# A nanobody against an acidic face of ribonuclease VapC

How does a binder hold a surface crowded with negative charge? This site on ribonuclease VapC from Haladaptatus sp. R4 mixes aspartates and glutamates with aromatic and aliphatic side chains. Burying its carboxylates costs them their water, and salt bridges must compete with solvent.

Target sequence: MYGKALANSKARDSEKPTKNSAKNLTRISKRDRMNCLDSSFLIDYLEGDDGAQAWLDDREDTMLATTTVALYETYRGVLWSHSPMTMDDVFDTFDWATVLDFDETAARESAQIQRELRENGTPVGTPDVMIGAIVRSIGGTVVTRDSDFDYIRGVDVENY

Starting nanobody: QVQLQESGGGLVQAGDSLRLSCAASGRTSRILVMGWFRQAPGKEREFVAGIKVRSGSTHYADFVKGRFTISRDNVKNTVYLQMNSLKPEDTAVYYCAAARTFRDIGAEKNYNYWGQGTQVTVSS

Predicted complex (target, then binder):
Amino acid sequence: MYGKALANSKARDSEKPTKNSAKNLTRISKRDRMNCLDSSFLIDYLEGDDGAQAWLDDREDTMLATTTVALYETYRGVLWSHSPMTMDDVFDTFDWATVLDFDETAARESAQIQRELRENGTPVGTPDVMIGAIVRSIGGTVVTRDSDFDYIRGVDVENY
Amino acid sequence: QVQLQESGGGLVQAGDSLRLSCAASGRTSRILVMGWFRQAPGKEREFVAGIKVRSGSTHYADFVKGRFTISRDNVKNTVYLQMNSLKPEDTAVYYCAAARTFRDIGAEKNYNYWGQGTQVTVSS
């Protein structure tokens, strides 16, 4: 397996019913945040990493996301490697996940994140910025092993 | 979570055919590969055949040599092993297994769920 894309690789709030569910408030604070799997998670899972496998096993009933950017990095990695795995195999592996597009809102958010990173002197690779932008724009959590996401303000990070 | 039930085993004579079936039930949405393994008396369990459940792509152990064919009924979540030209050396307990990874379809360690097995006995 080659590089980060292969080496290795995951949530409007309108007013909630208050009574059936004092628990609804608790659910909003944690269970409704979208966990978004980055390319490191996707690649680790495809390679059989025990941590990635266990993380998903604990969340069989949870709605999870990934991004078109993370999928691109994963597809690129599979095509670069000598693995018999195809892009269709990658898609089939993660077809239970919601796929978040890199859209115009994410493009704006990416530009703002890059400016923030430049001001802080903490460069982060463009794909990670784009993933972070998607996640930040929906108030979600990125699931990753990559510490670079720690430099992106306003994005919760979960490791596996 | 995922239950696998084999059927179709039995006693046959050399040269005969058998068709094994494996029905999968439960939470099958993350299953990517279904396969057959076998274990002869006194031997290690070994890979026979596997199928990618979405694409239908197949993979076979070398000893199969075109005698066995794996297939799947997508509607019934059922996998079949058609075994032709059976030999006494094919005598074994045959196990259905399911995996959540495409990583090394022939490796037993990558299969998460297992059936109880069905006996195939091929007499001379």

The structures, and every gain or loss in binding, are computational estimates rather than measurements. Numbering is sequential along each chain, not by an antibody scheme. Each variant edits the baseline, the best binder so far.

## CDR1 and CDR3 on the acidic surface

The first edit is arginine 30 to tyrosine, in CDR1. The arginine hydrogen-bonds to the backbone of target Leu56 and rests against Trp96. Carrying this edit, the binder is predicted to bind less well than the baseline. It has no reliable docked position, perhaps because the ring cannot replace that hydrogen bond in this setting.

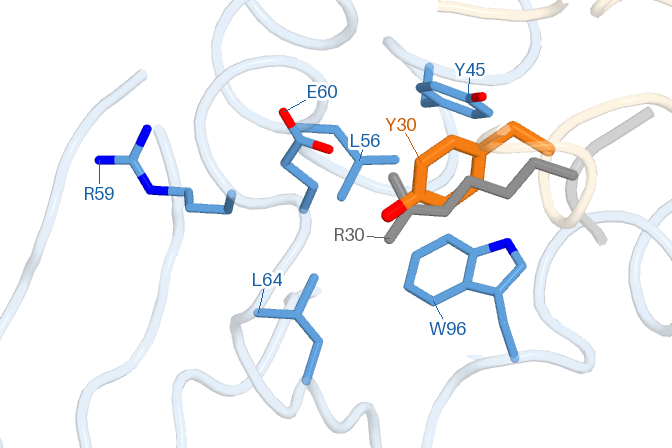
Arginine 30 to tyrosine near target Leu56 and Trp96, with the old side chain gray, the new one orange and target residues blue. Dashes in these pictures mark polar contacts in a single prediction; only those that persist from model to model count as bonds in the text.

Next come arginine 27 to lysine, arginine 30 to glycine and phenylalanine 102 to serine. Arg27 forms salt bridges with target Glu60 and Asp61, Arg30 meets Leu56 and Trp96, and Phe102 lies against Asp89. Predicted affinity falls sharply. The pose is uncertain, and no single edit can be blamed.

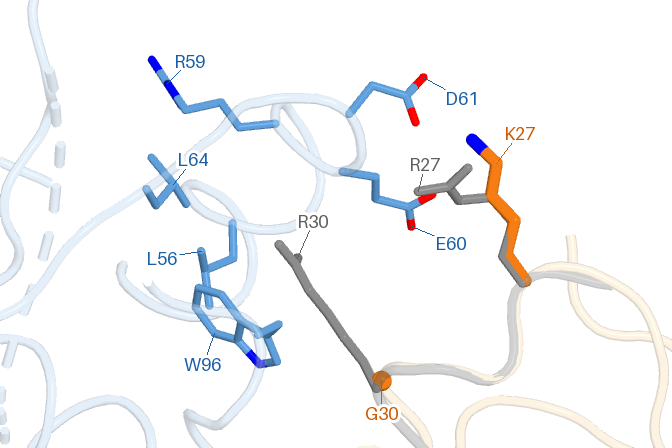
Arginine 30 to glycine and arginine 27 to lysine, overlaid on the baseline pose near target Glu60, Asp61 and Trp96.

Arginine 30 to serine alters only the residue touching target Leu56 and Trp96. This edit is expected to lower affinity greatly. No dependable pose emerges, and serine is probably too short to reach either partner.

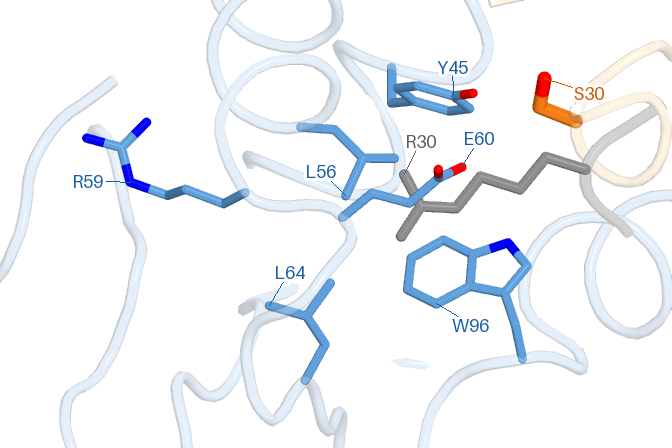
Arginine 30 to serine near target Leu56 and Trp96.

In CDR3, phenylalanine 102 to aspartate replaces the ring beside target Asp89. Once it is made, the binder should, by prediction, grip far more loosely. Its placement is unresolved, but losing the ring and putting like charges together are both plausible costs.

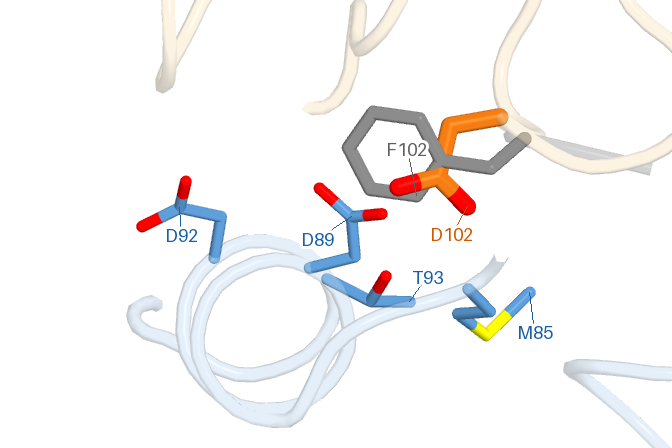
Phenylalanine 102 to aspartate, overlaid on the baseline pose near target Asp89 and Asp92.

Another variant combines arginine 30 to threonine, arginine 100 to histidine and arginine 103 to lysine. Arg30 holds target Leu56 and Trp96, and Arg103 touches Glu47. Arg100 hydrogen-bonds through backbone to target Tyr45 and pairs with Asp57 and Glu60. Modelled binding is much impaired, with no trustworthy pose. Shedding positive charge may matter, though the edits cannot be separated.

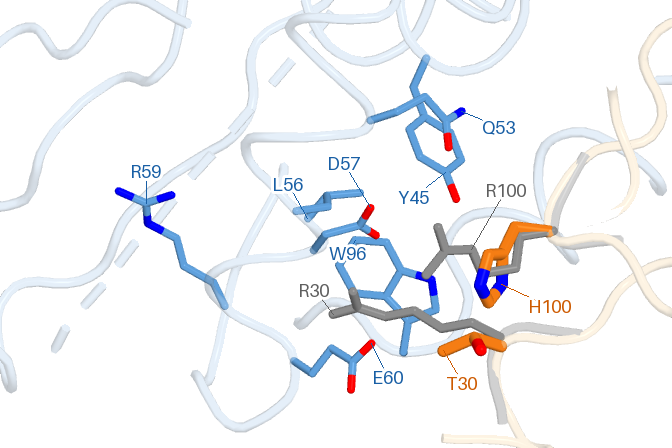
Arginine 30 to threonine and arginine 100 to histidine, overlaid on the baseline pose near target Leu56, Asp57 and Glu60.

## CDR2 and the contact at Leu56

Valine 53 to leucine changes a CDR2 residue with no lasting target contact. Predicted affinity improves, and this variant becomes the baseline. Leu53 makes no lasting contact either, so the contacts do not explain the gain.

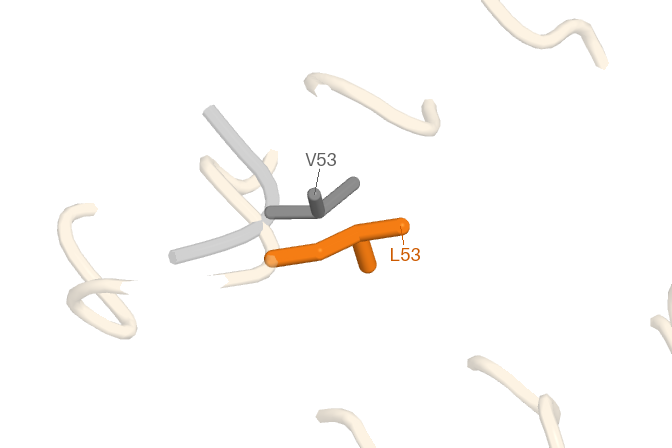
Valine 53 to leucine, with no target residue close enough to draw.

Arginine 30 to tyrosine returns on this baseline, where the arginine lies against target Leu56 and Trp96 and still bonds to the Leu56 backbone. The edit is expected to weaken binding severely. Again no reliable pose is found, suggesting that tyrosine alone cannot stand in for the arginine here.

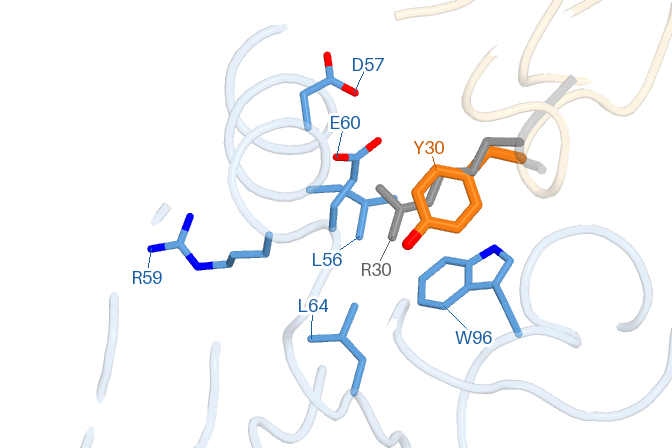
Arginine 30 to tyrosine in the Leu53 binder, near target Leu56, Glu60 and Trp96.

The next edits are arginine 30 to glutamine, lysine 52 to valine and arginine 54 to lysine. Arg30 retains its contacts, Lys52 forms a salt bridge with target Asp89, and Arg54 touches Asp92 while pairing with Asp95. The predicted grip is far looser, and the pose is unsettled. Neither glutamine nor valine can form a salt bridge, but the loss belongs to the set.

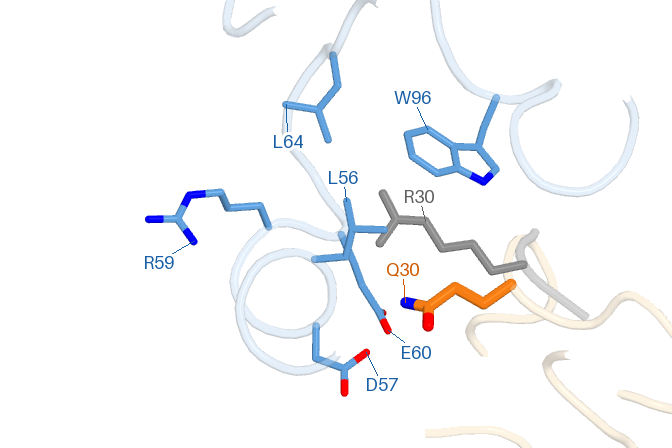
Arginine 30 to glutamine, overlaid on the baseline pose near target Leu56 and Trp96.

Now arginine 54 to lysine is made alone, at the contact with target Asp92 and Asp95. The binder is predicted to bind better, and the edit is carried forward. Lys54 keeps both interactions and adds a hydrogen bond to the Asp92 backbone, while binder Arg27 settles against target Glu60. The compact ammonium group may fit here better than a broad guanidinium. An edit from an unfavorable combination can thus help by itself.

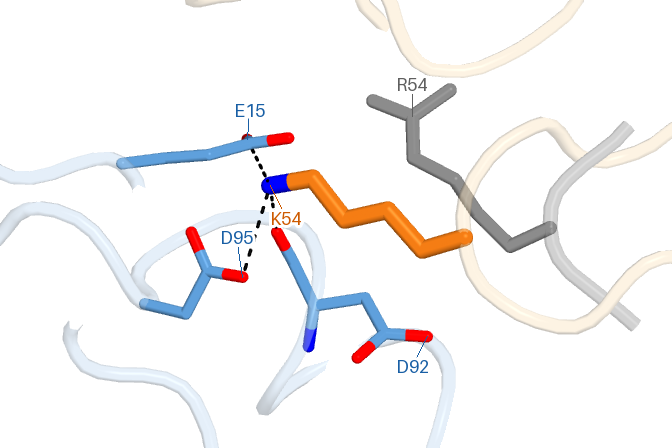
Arginine 54 to lysine near target Asp92 and Asp95.

## Around Tyr45 and Trp96

Threonine 101 to leucine changes a CDR3 residue that only grazes target Tyr45 and Gln53. Computed affinity rises, giving a new baseline. Leu101 sits against Tyr45, where its longer, nonpolar side chain probably covers more of the ring.

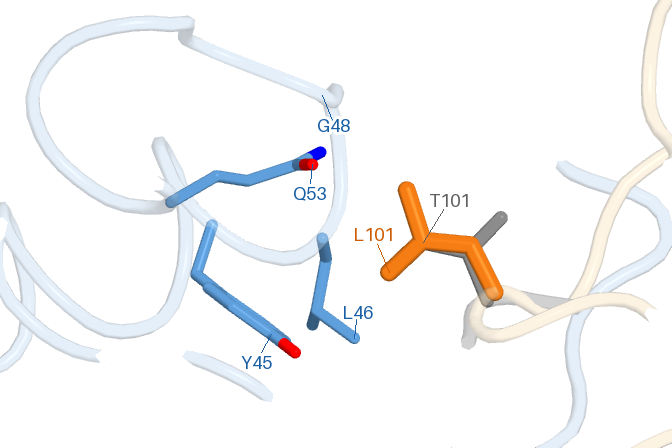
Threonine 101 to leucine near target Tyr45 and Gln53.

Serine 55 to tyrosine, leucine 101 to isoleucine and phenylalanine 102 to leucine follow together. Ser55 brushes target Asp92, Leu101 meets Tyr45, and Phe102 lies along Asp89 and Asp92. These edits are expected to lower affinity substantially. No firm pose results. The CDR3 residues stay hydrophobic, so their shape may matter, or the added bulk at 55 may be responsible.

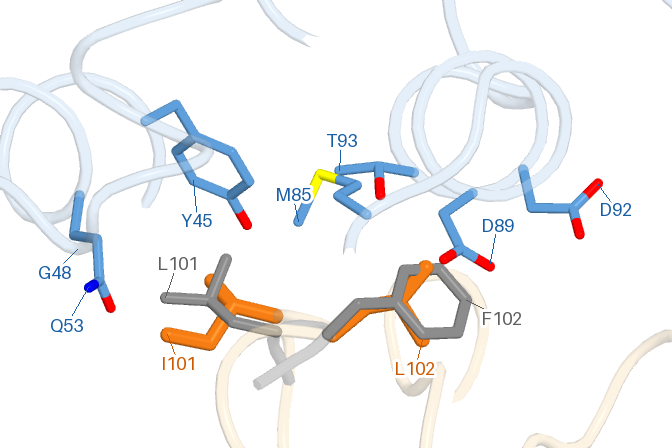
Phenylalanine 102 to leucine and leucine 101 to isoleucine near target Tyr45, Asp89 and Asp92.

In CDR1, serine 29 to leucine, arginine 30 to tyrosine and isoleucine 31 to threonine are made together. Ser29 and Ile31 have no lasting contacts, and Arg30 now rests on target Leu56 and Glu60 without its backbone hydrogen bond. The binder is predicted to grip more tightly, and all three edits are kept.

Leu29 reaches target Trp96, Tyr30 lies against Leu56 and Trp96, and Thr31 still has no steady partner. Binder Arg27 gains a hydrogen bond to the backbone of target Asp57, and binder Arg100 gains one to Tyr45. Leu29 and Tyr30 may form a joint hydrophobic cover for Trp96, and the arginine may have become cheaper to lose. Either could explain why tyrosine is now tolerated, but no edit is isolated.

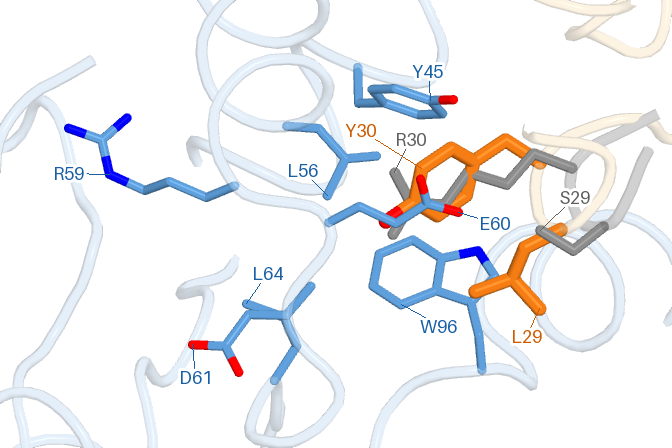
Arginine 30 to tyrosine and serine 29 to leucine near target Leu56 and Trp96.

## The contacts at Asp89, Asp57 and Glu60

The next variant has leucine 29 to tyrosine, phenylalanine 102 to tryptophan and arginine 103 to glutamate. Leu29 touches target Trp96, Phe102 covers Asp89 and Asp92, and Arg103 hydrogen-bonds to the Leu46 backbone. Predicted binding is much poorer, with no dependable pose. Larger rings may crowd the interface, and the glutamate may be repelled by target Glu47.

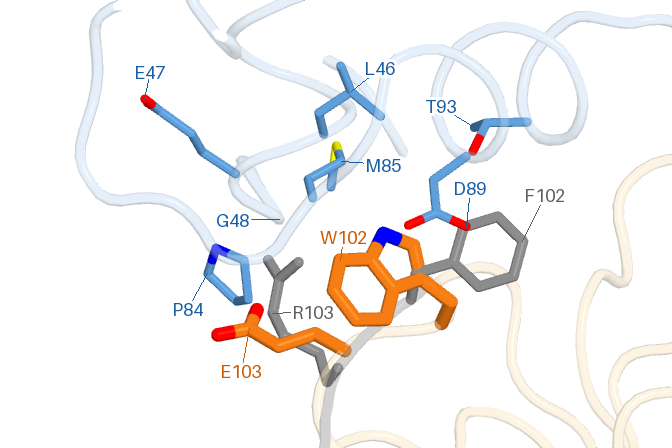
Phenylalanine 102 to tryptophan and arginine 103 to glutamate near target Leu46, Glu47 and Asp89.

Phenylalanine 102 to asparagine changes just the residue over target Asp89 and Asp92. Modelled affinity drops steeply. Asn102 hydrogen-bonds to Asp89, and binder Arg103 gains contact with target Glu47, but these apparently cannot repay the ring's broad contact. Since asparagine is neutral, charge repulsion cannot be the whole story at this position.

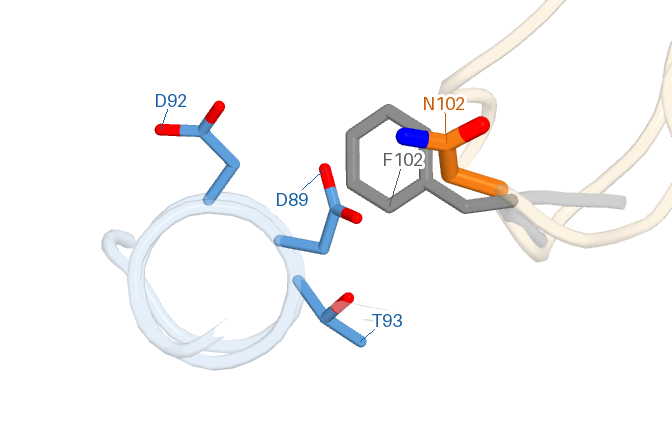
Phenylalanine 102 to asparagine near target Asp89 and Asp92.

Phenylalanine 102 to glutamate replaces the same ring beside target Asp89 and Asp92. It is expected to reduce affinity greatly. The pose is uncertain, and, like aspartate, glutamate probably adds repulsion to the loss of packing.

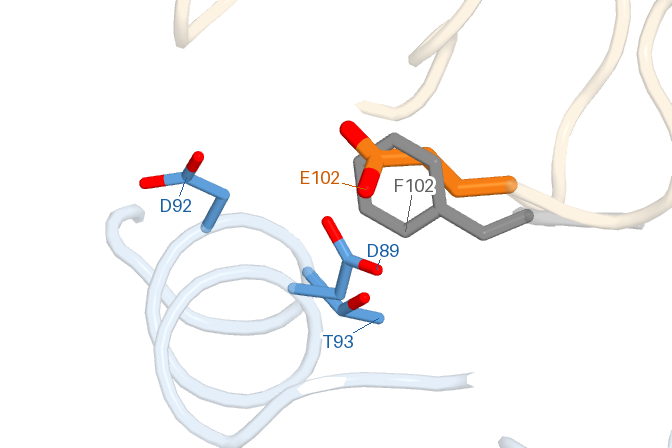
Phenylalanine 102 to glutamate, overlaid on the baseline pose near target Asp89 and Asp92.

Arginine 27 to lysine, tyrosine 30 to lysine and arginine 100 to leucine are also combined. Arg27 binds target Glu60 and the Asp57 backbone, Tyr30 meets Leu56 and Trp96, and Arg100 bonds to Tyr45 and pairs with Asp57. The predicted grip is far weaker. Lys30 still contacts Leu56 and Trp96, but Lys27 only skims Glu60 and Leu100 hardly reaches Tyr45. The lost salt bridges and hydrogen bonds are the likeliest cause, though no edit is tested alone.

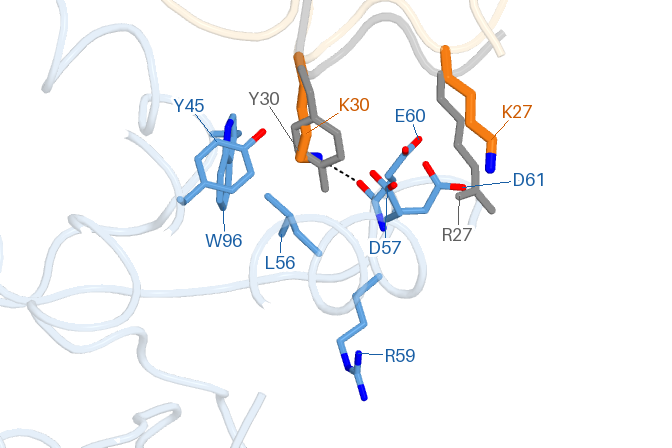
Tyrosine 30 to lysine and arginine 27 to lysine near target Leu56, Glu60 and Trp96.

## What this target wants from a binder

The best design carries Leu29, Tyr30, Thr31, Leu53, Lys54 and Leu101. It is predicted to bind far better than the starting nanobody, with a confidently modelled interface.

Final sequence: QVQLQESGGGLVQAGDSLRLSCAASGRTLYTLVMGWFRQAPGKEREFVAGIKLKSGSTHYADFVKGRFTISRDNVKNTVYLQMNSLKPEDTAVYYCAAARLFRDIGAEKNYNYWGQGTQVTVSS

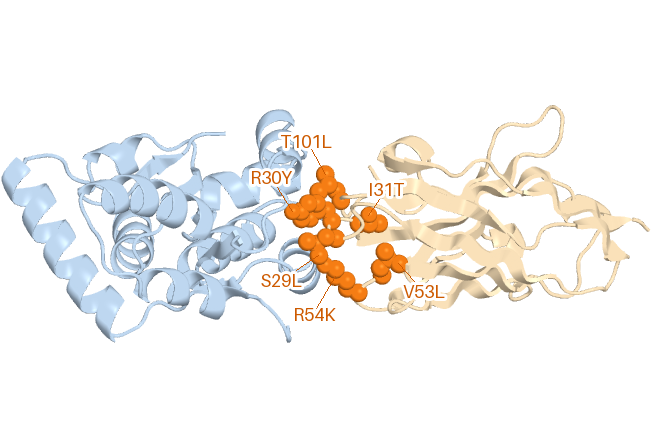
The final complex, with the target pale blue, the binder pale orange and side chains that differ from the start as orange spheres.

The predictions favor positive side chains facing the target's carboxylates: binder Arg27 at Glu60, Arg100 at Asp57, Lys52 at Asp89 and Lys54 at Asp95. Binder Arg103 adds a hydrogen bond to the target's Leu46 backbone. Of these, only position 54 is tested alone, and it prefers lysine to arginine.

They also favor nonpolar cover: binder Leu101 on target Tyr45, Leu29 and Tyr30 around target Trp96 and Leu56, and the unedited Leu32 on target Thr93. Phenylalanine is favored at binder position 102, over target Asp89 and Asp92, as every variant replacing it fares much worse. Binder Leu53 helps for reasons the contacts leave open.

The predictions argue against acidic or small polar residues at 102, against stripping the binder's salt bridges, and against replacing Arg30 on its own while it still bonds to the target's backbone.